The target is a protein of the nuclear transport factor 2 family from Actinomycetes, possibly a single domain of it. The site is made of strands, adjoining loops and part of a helix, and the binder is a 118-residue nanobody.

Target sequence: MTPTEPTVRALVDAINAGDRDGFVARLAEDVTMSDDGSDHDPNEWIDREIFGSNGRMAVLSETDGGRGLVARFRNDAWGEMRTRWHFTVEDGKVRHFETGQA

Starting nanobody: QVQLQESGGGLVQAGGSLRLSCAASGSDFSTNIMGWYRQAPGKEREFVAAINPRGDTKYADSVKGRFTISRDNAKNTVYLQMNSLKPEDTAVYYCAVEKGLYLPPDYWGQGTQVTVSS

The predicted pose of the binder on its target:
Amino acid sequence: MTPTEPTVRALVDAINAGDRDGFVARLAEDVTMSDDGSDHDPNEWIDREIFGSNGRMAVLSETDGGRGLVARFRNDAWGEMRTRWHFTVEDGKVRHFETGQA
Amino acid sequence: QVQLQESGGGLVQAGGSLRLSCAASGSDFSTNIMGWYRQAPGKEREFVAAINPRGDTKYADSVKGRFTISRDNAKNTVYLQMNSLKPEDTAVYYCAVEKGLYLPPDYWGQGTQVTVSS
């Protein structure tokens, strides 16, 4: 499905297009993120898990006006995963995002 | 196909340590996601740890800081170092090949018993 929240939709589209610049363009300058409750550097993490590992995302459901997702995510590092995502969107930019086991 | 053989289980006192090994044979070990699971009597088999080909790891919350998964691709072996063992860690421990993180594994070993006495 297509996310209702426009910023999150743009991020999902960027993932599926392999478009790192498009993804980063939607992030605040001081963006933070966590994966399974552990903080990571967002730029390093997206390279390891998404753009350097052929990440792809199929959104299964959404919550919080499209800012929360349950998605089937796959990459070369971990294979297929059922994941939960949440994006904190301010002024059309993501200030924080988190992901992990759904 | 892939065959997995666990070893290193046994009886240990609480606070003690054990190191489990899992020897893999068959297909390309170095490209597999390897995992450890455990099953206590009367409970469902639960995730313990996983390691991917890059060496990234994931752990169940109940074992973080106490257990360490590692791999030796030259020996086709995955390890689980278990420190600060508790009676609650008593279970049969299974090595597994995972299709994907958080998905049911494709292949399982026979299991090795770990018993932690108080």
């Amino acid at each position: 499905m297509t996310p209702t929240e426009p910023t999150v939709r743009a991020l999902v589209d960027a993932i599926n297009a392999g478009d790192r610049d498009g993804f980063v363009a939607r992030l605040a300058e001081d963006v933070t993120m966590s994966d399974d409750g552990s903080d990571h550097d967002p730029n390093e993490w997206i390279d390891r898990e998404i753009f350097g590992s052929n990440g792809r995302m199929a959104v299964l459901s959404e919550t919080d006006g499209g800012r929360g997702l349950v998605a089937r995510f796959r990459n070369d590092a971990w294979g297929e995963m059922r994941t939960r995502w949440h994006f904190t969107v301010e002024d059309g930019k993501v200030r924080h995002f988190e992901t992990g086991q759904a | 196909q892939v065959q997995l053989q666990e070893s290193g289980g046994g009886l240990v006192q609480a606070g003690g340590s054990l190191r489990l090994s899992c020897a893999a044979s068959g297909s390309d070990f170095s490209t597999n996601i390897m995992g450890w699971y455990r099953q206590a009597p009367g409970k469902e088999r639960e995730f313990v740890a996983a390691i991917n080909p890059r060496g990234d790891t994931k752990y169940a919350d109940s074992v973080k800081g106490r257990f360490t998964i590692s791999r030796d691709n030259a020996k086709n072996t995955v390890y689980l170092q278990m420190n600060s063992l508790k009676p609650e860690d008593t279970a049969v421990y299974y090595c597994a090949v995972e299709k994907g993180l958080y998905l049911p594994p494709d292949y399982w070993g026979q299991g090795t018993q770990v018993t932690v006495s108080s």

Numbering runs sequentially along each chain and follows no antibody scheme. On the target, the strands supply D35, W78 to T83, G100 and Q101, the loops D36, S38, S53 and A77, and the helix R48 and E49. Every structure and effect described here is computed from a model of the interface, and none is measured. All swaps are in the binder, and each design is compared with the baseline, the best design up to that point.

What happens with T to I at position 57 and L to W at position 101? T57, in CDR2, grazes target W78. L101, in CDR3, lies against target W78 and M81 and forms a backbone hydrogen bond with W78.

Prediction: The design ranks worse, and the model cannot place it reliably. Tryptophan may be too bulky for the space leucine fills, although the swap at 57 could also contribute.

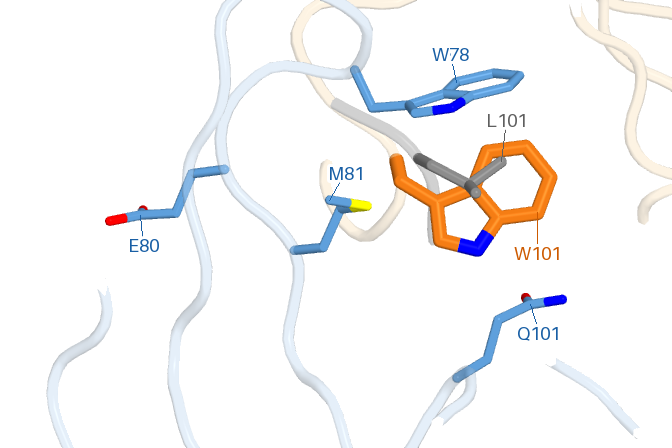
L to W at position 101 near target W78, E80, M81 and Q101, with the old side chain gray, the new one orange and target residues blue. These views use one predicted model apiece and draw its polar contacts as dashes; only those that persist from model to model count as bonds in the text.

How does the binder fare with I to V at position 51 and R to I at position 54, both in CDR2? I51 only brushes target W78. R54 forms a salt bridge with target E49, hydrogen-bonds to S53 and the R48 backbone, and rests against R48 despite their like charges.

Prediction: The pair is predicted to impair binding severely, leaving no dependable pose. Isoleucine offers neither charge nor side-chain hydrogen bonds, which makes position 54 the likelier cause.

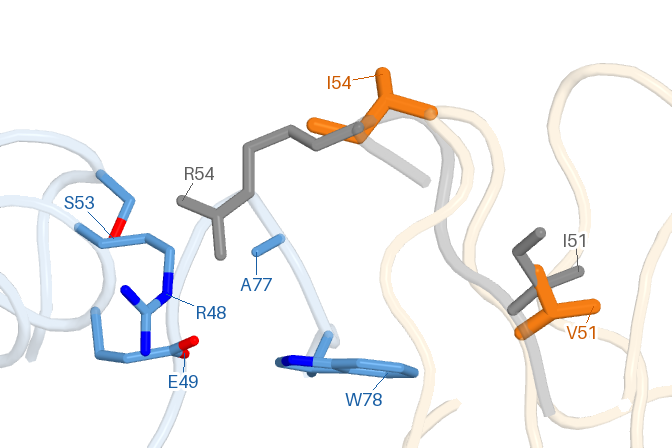
R to I at position 54 and I to V at position 51, with target R48, E49, S53 and W78.

What about D to E at position 56 with G to S at position 100? D56, in CDR2, pairs with target R48 and touches W78, close to the like-charged E49. Binder G100, in CDR3, skims target W78, G79 and E80.

Prediction: Affinity is expected to fall sharply, and the placement becomes uncertain. Both swaps are modest, and the contacts do not explain so large an effect.

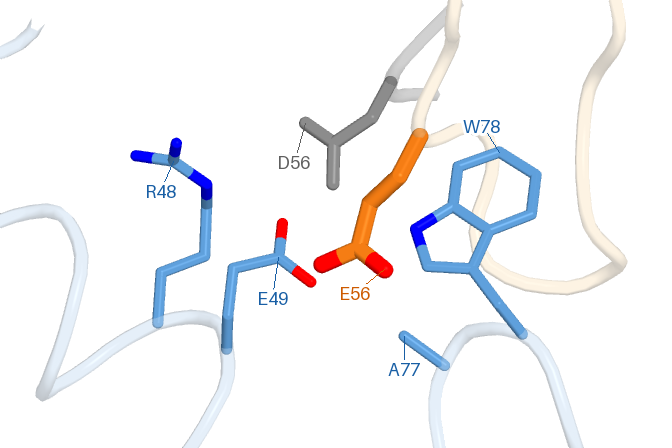
D to E at position 56 beside target R48, E49, A77 and W78.

What follows from K to R at position 58 and G to W at position 100? K58, in CDR2, forms salt bridges with target D35 and D36 while leaning on W78. Binder G100 sits lightly against the target strand from W78 to E80.

Prediction: This design ranks far worse, with no trustworthy pose. Arginine keeps the charge, so crowding by tryptophan is a plausible cause, but arginine's broader tip may also fit poorly.

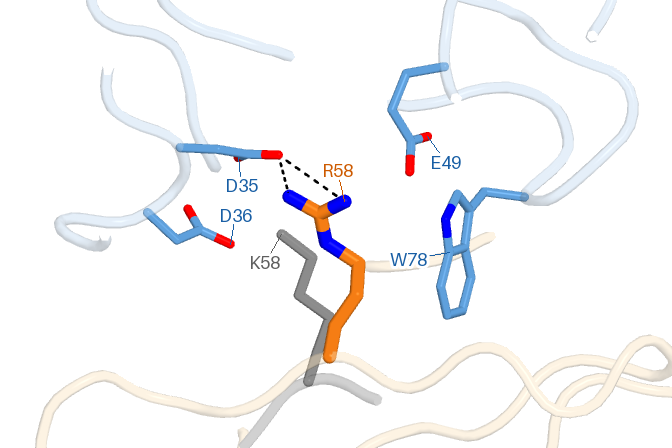
K to R at position 58 among target D35, D36, E49 and W78.

What is the effect of N to K at position 32 and L to M at position 103? N32, in CDR1, has no lasting contact with the target, and L103, in CDR3, rests against target E80.

Prediction: Together they are predicted to boost binding, and both carry forward into a new baseline. K32 also stays clear of the target, while M103 just brushes target E80 and R82. Added positive charge might suit this acidic site, but the contacts offer no clear explanation.

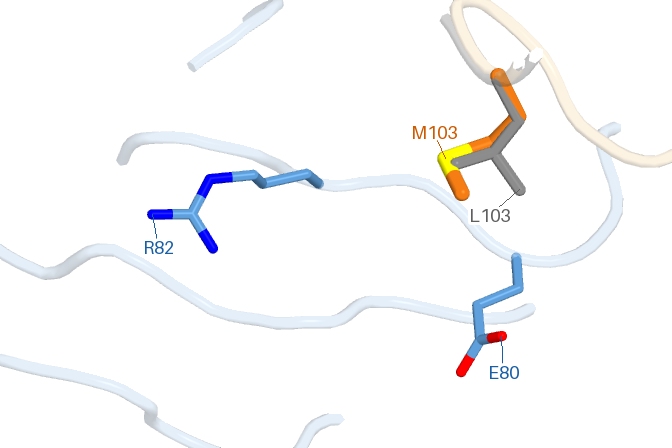
L to M at position 103 next to target E80 and R82.

How do I to M at position 51 and N to Q at position 52 compare with that baseline? I51 grazes target W78. N52, also in CDR2, hydrogen-bonds to the backbone of target A77 and lies against A77 and W78.

Prediction: They rank far worse, and the model finds no settled arrangement. Glutamine keeps the amide but extends it by a carbon, perhaps overshooting the backbone. Methionine's share is unknown.

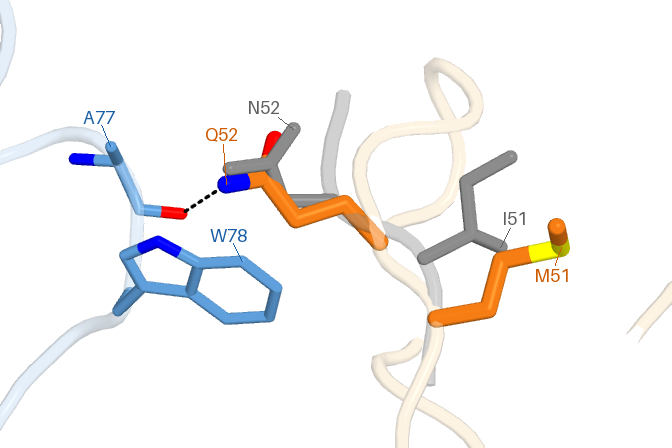
N to Q at position 52 and I to M at position 51, with target A77 and W78.

What comes of D to Y at position 56 and L to M at position 101? D56 bridges to target R48 and touches W78, while L101 nestles against target W78 and M81.

Prediction: The swaps are expected to reduce affinity greatly, and the pose is unresolved. Tyrosine replaces a small acid with a large ring, and flexible methionine may fit less snugly than branched leucine. Either could be responsible.

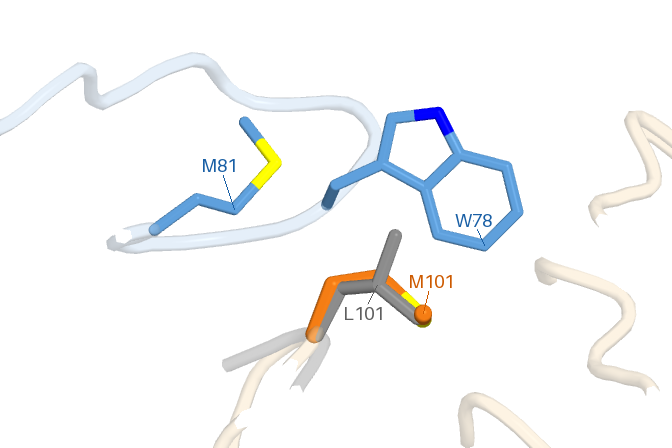
L to M at position 101 beside target W78 and M81.

What if the swaps are N to W at position 52 and D to L at position 56? Both original residues touch target W78, with N52 bonding to the A77 backbone and D56 pairing with R48.

Prediction: Modelled binding is greatly diminished, with no reliable placement. The swaps remove an amide and a charge while adding bulk, so this patch probably needs more than hydrophobic surface.

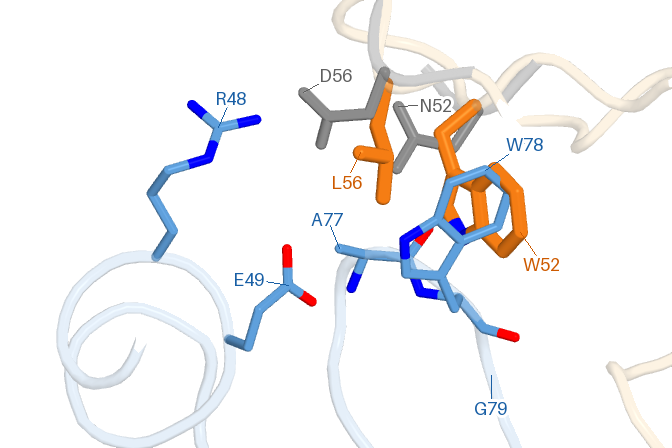
N to W at position 52 and D to L at position 56, overlaid on the baseline pose near target R48, E49, A77 and W78.

And with N to D at position 52 and D to E at position 56? Again, N52 holds the backbone of target A77 and D56 pairs with target R48, both beside W78.

Prediction: The design ranks worse. D52 still touches target W78 but loses the hydrogen bond, as expected when an acid replaces an amide donor. E56 keeps the R48 salt bridge and lies against that residue, still near E49, but leaves W78. Binder A50 now meets target W78 and binder R54 meets A77, apparently without making up the loss.

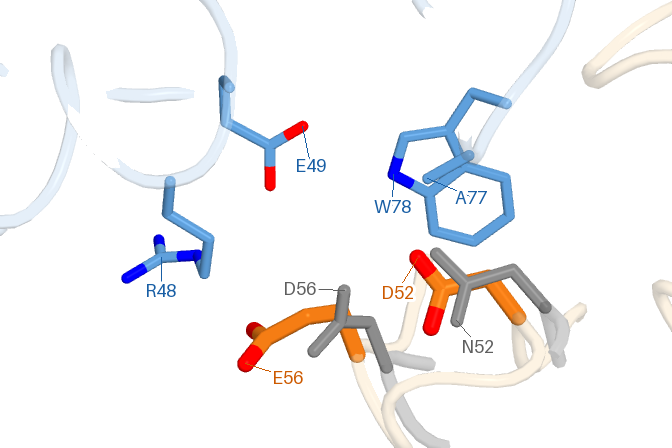
D to E at position 56 and N to D at position 52, with target R48, E49, A77 and W78.

Where do R to L at position 54 and Y to G at position 102 lead? R54 engages target R48, E49 and S53. Y102, in CDR3, hydrogen-bonds to target D36 and lies against Q101.

Prediction: They are predicted to impair binding heavily, and the model cannot settle on a pose. Each loop gives up a large side chain with polar contacts, so both losses may matter.

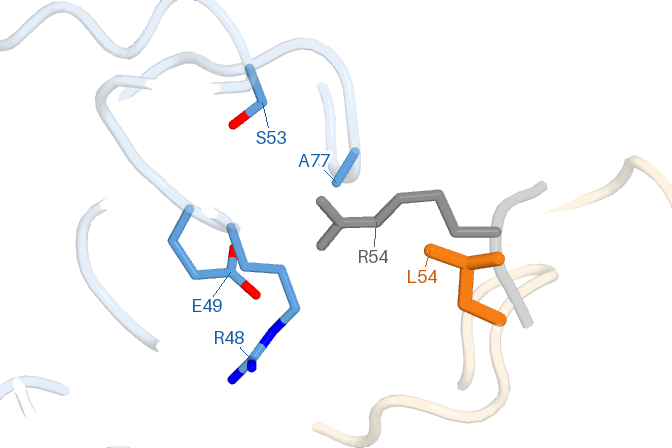
R to L at position 54 near target R48, E49, S53 and A77.

How does R to K at position 54 work alongside M to I at position 103? R54 combines its salt bridge to target E49 with hydrogen bonds to S53 and the R48 backbone. M103 lightly touches target E80 and R82.

Prediction: The result ranks far worse and lacks a credible pose. Lysine keeps the charge but may be unable to reproduce arginine's spread of hydrogen bonds. Isoleucine could also disturb CDR3.

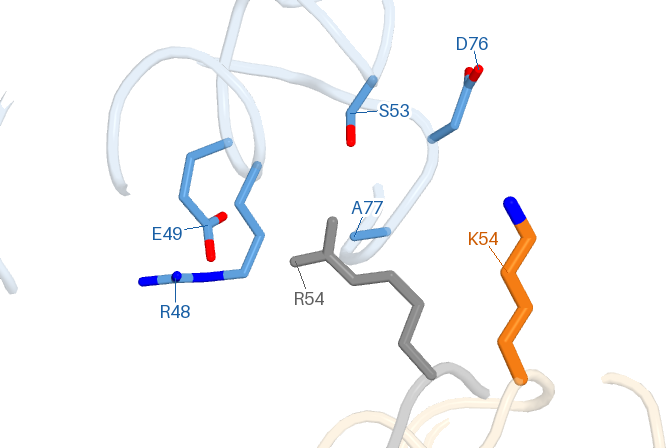
R to K at position 54 with target R48, E49, S53, D76 and A77.

What do I to F at position 33 and N to Y at position 52 do? I33, in CDR1, sits against target W78, as does N52, which also bonds to the A77 backbone.

Prediction: A steep drop in affinity is expected, and the binder's position is uncertain. The new rings probably crowd target W78, and tyrosine is unlikely to reproduce asparagine's short-range hydrogen bond.

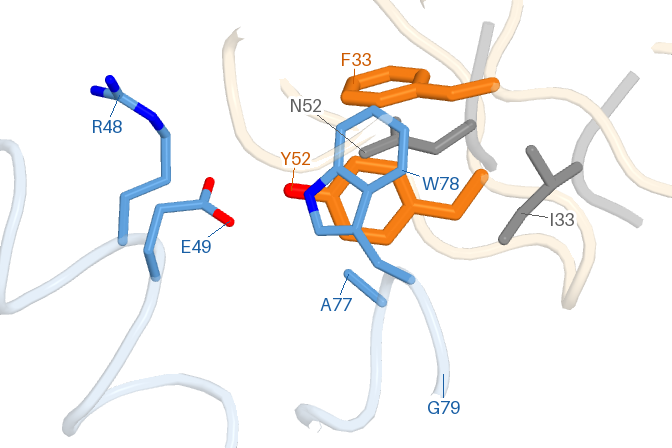
N to Y at position 52 and I to F at position 33 around target A77, W78 and G79.

What results from E to L at position 98 and G to A at position 100, both in CDR3? E98 makes no persistent target contact, and binder G100 skims target W78, G79 and E80.

Prediction: The pair is predicted to improve binding greatly and joins the baseline. L98 stays off the target, but A100 settles against target G79 and E80, and binder Y102 gains contact with target M81 and G100. A methyl group may fill a shallow gap that suits neither polar serine nor bulky tryptophan. Removing an acid near an acidic site could help too, so neither swap earns sole credit.

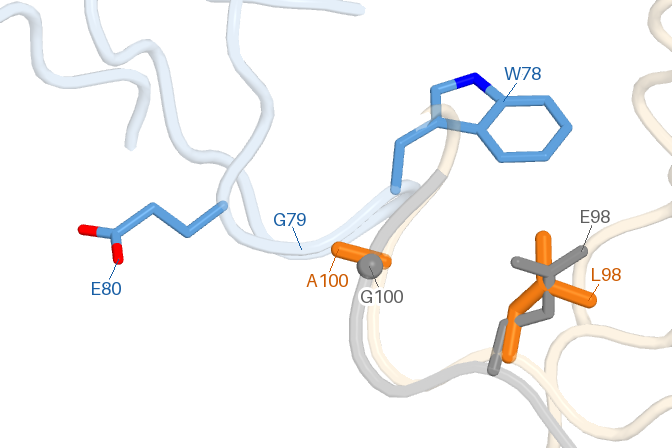
G to A at position 100 and E to L at position 98, with target W78, G79 and E80.

How does this baseline respond to N to D at position 52 and L to A at position 101? N52 bonds to the backbone of target A77 and touches W78, while L101 covers target W78 and M81.

Prediction: The design ranks far worse, without a dependable pose. D52 retained a pose when paired with E56, which casts suspicion on the hydrophobic contact lost at 101, though the baseline has since changed.

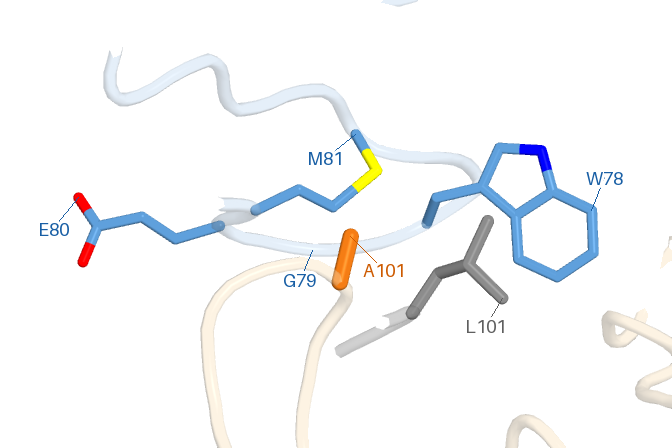
L to A at position 101, overlaid on the baseline pose beside target W78, G79, E80 and M81.

What about K to V at position 58 and Y to N at position 102? K58 pairs with target D35 and D36 and touches W78. Y102 hydrogen-bonds to target D36 and lies against it, M81, G100 and Q101.

Prediction: These swaps are predicted to diminish binding drastically, and no placement is convincing. Valine cannot form salt bridges and asparagine lacks tyrosine's reach, so target D36 probably loses both partners.

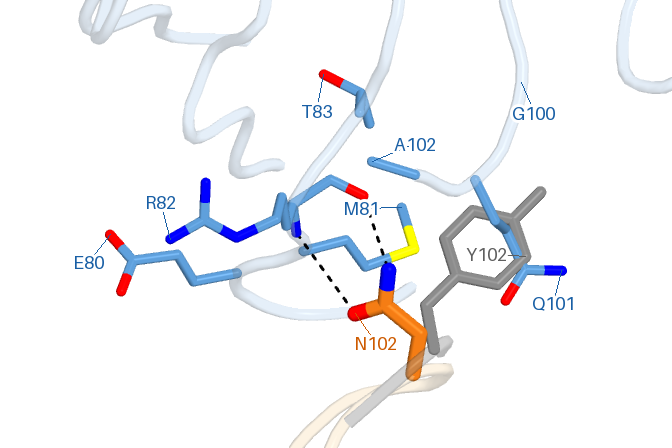
Y to N at position 102 near target M81, R82, G100 and Q101.

What happens with L to N at position 101 and Y to E at position 102? L101 rests on target W78 and M81, and Y102 spans target D36, M81, G100 and Q101.

Prediction: Expected affinity is much reduced, and the pose is undetermined. Polar side chains are likely poor cover for W78 and M81, and glutamate may be repelled by target D36.

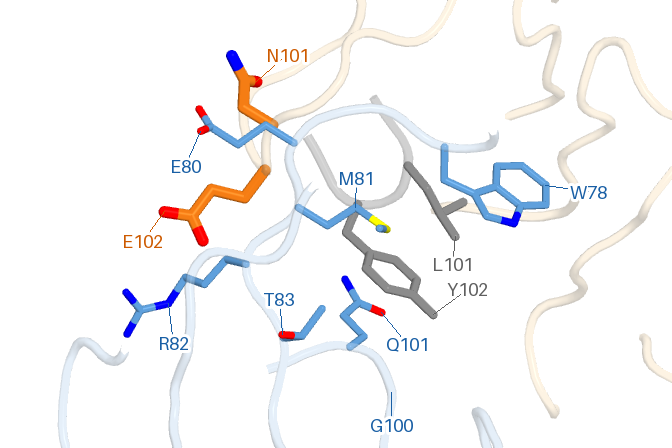
Y to E at position 102 and L to N at position 101, overlaid on the baseline pose near target W78, M81 and Q101.

What is the effect of A to G at position 100 and M to L at position 103, which restore the starting residues there? A100 fits against target G79 and E80, and M103 grazes target E80 and R82.

Prediction: The design ranks far worse. Glycine only skims target W78 to E80, L103 returns to E80, and binder Y102 loses contact with target G100. K32 and L98 remain, so they appear insufficient without A100, M103 or both.

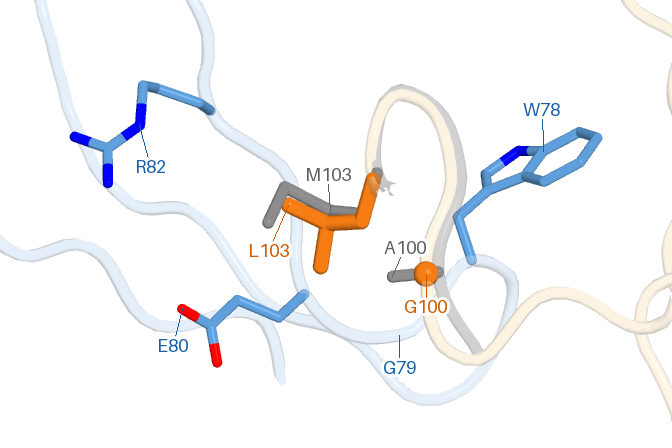
A to G at position 100 and M to L at position 103, with target W78, G79, E80 and R82.

How do T to V at position 57 and Y to T at position 102 fare? T57 brushes target W78, while Y102 bonds to target D36 and touches M81, G100 and Q101.

Prediction: They are predicted to impair binding markedly. V57 still brushes target W78, but T102 lies against M81 and R82, with no bond to D36. Binder K58 gains contact with target M81, and L101 loses its backbone bond to W78. Threonine is probably too short to stand in for tyrosine, letting the binder shift.

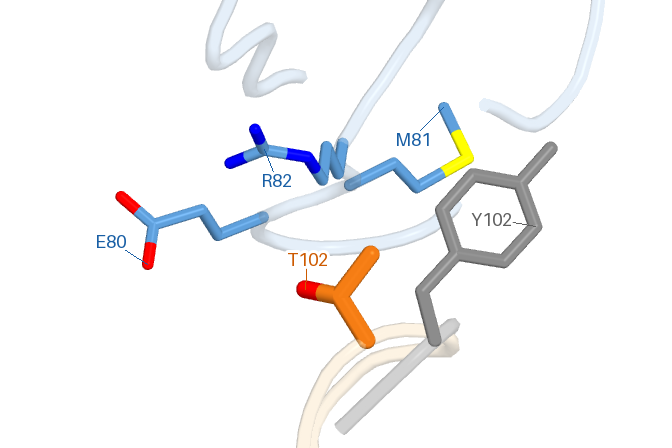
Y to T at position 102 near target E80, M81 and R82, with the baseline binder overlaid on the new pose.

The best design overall carries N to K at position 32, E to L at position 98, G to A at position 100 and L to M at position 103. It ranks far better than the start, and its predicted interface is moderately confident.

Final nanobody: QVQLQESGGGLVQAGGSLRLSCAASGSDFSTKIMGWYRQAPGKEREFVAAINPRGDTKYADSVKGRFTISRDNAKNTVYLQMNSLKPEDTAVYYCAVLKALYMPPDYWGQGTQVTVSS

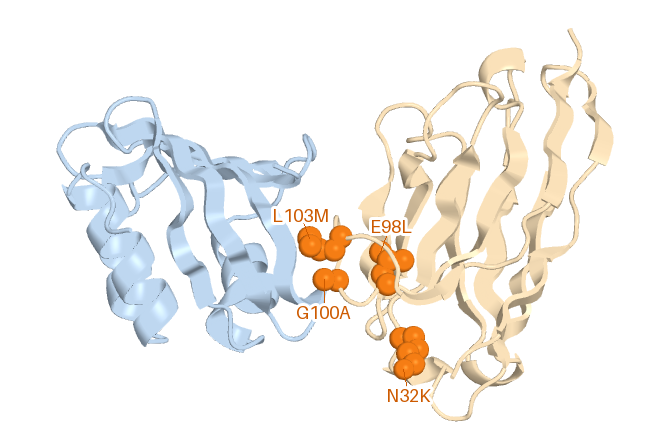
The whole final complex, with the target pale blue, the binder pale orange and side chains that differ from the start as orange spheres.

The predictions favor a binder that surrounds target W78, here with I33, N52, D56, K58 and L101. CDR2 supplies the polar fit: a short amide at 52 for the target A77 backbone, arginine at 54 for E49 and the R48 backbone, and lysine at 58 for D35 and D36. Aspartate remains preferred at 56, although its salt bridge to target R48 is absent from the final model. Framework K64 adds a hydrogen bond to the target D36 backbone.

In CDR3, the predictions favor alanine at 100 against target G79 and E80, leucine at 101 over W78 and M81 with its backbone bond to W78, and tyrosine at 102 reaching D36, M81, G100 and Q101. K32, L98 and M103 accompany the gains with little or no target contact.

Because every swap comes paired, individual preferences are inferences. The predictions argue against larger rings around target W78, removing the charges at binder positions 54 and 58, and shrinking the side chains at 101 or 102. Even swaps that keep the charge at 54, 56 or 58 appear only in designs that rank worse.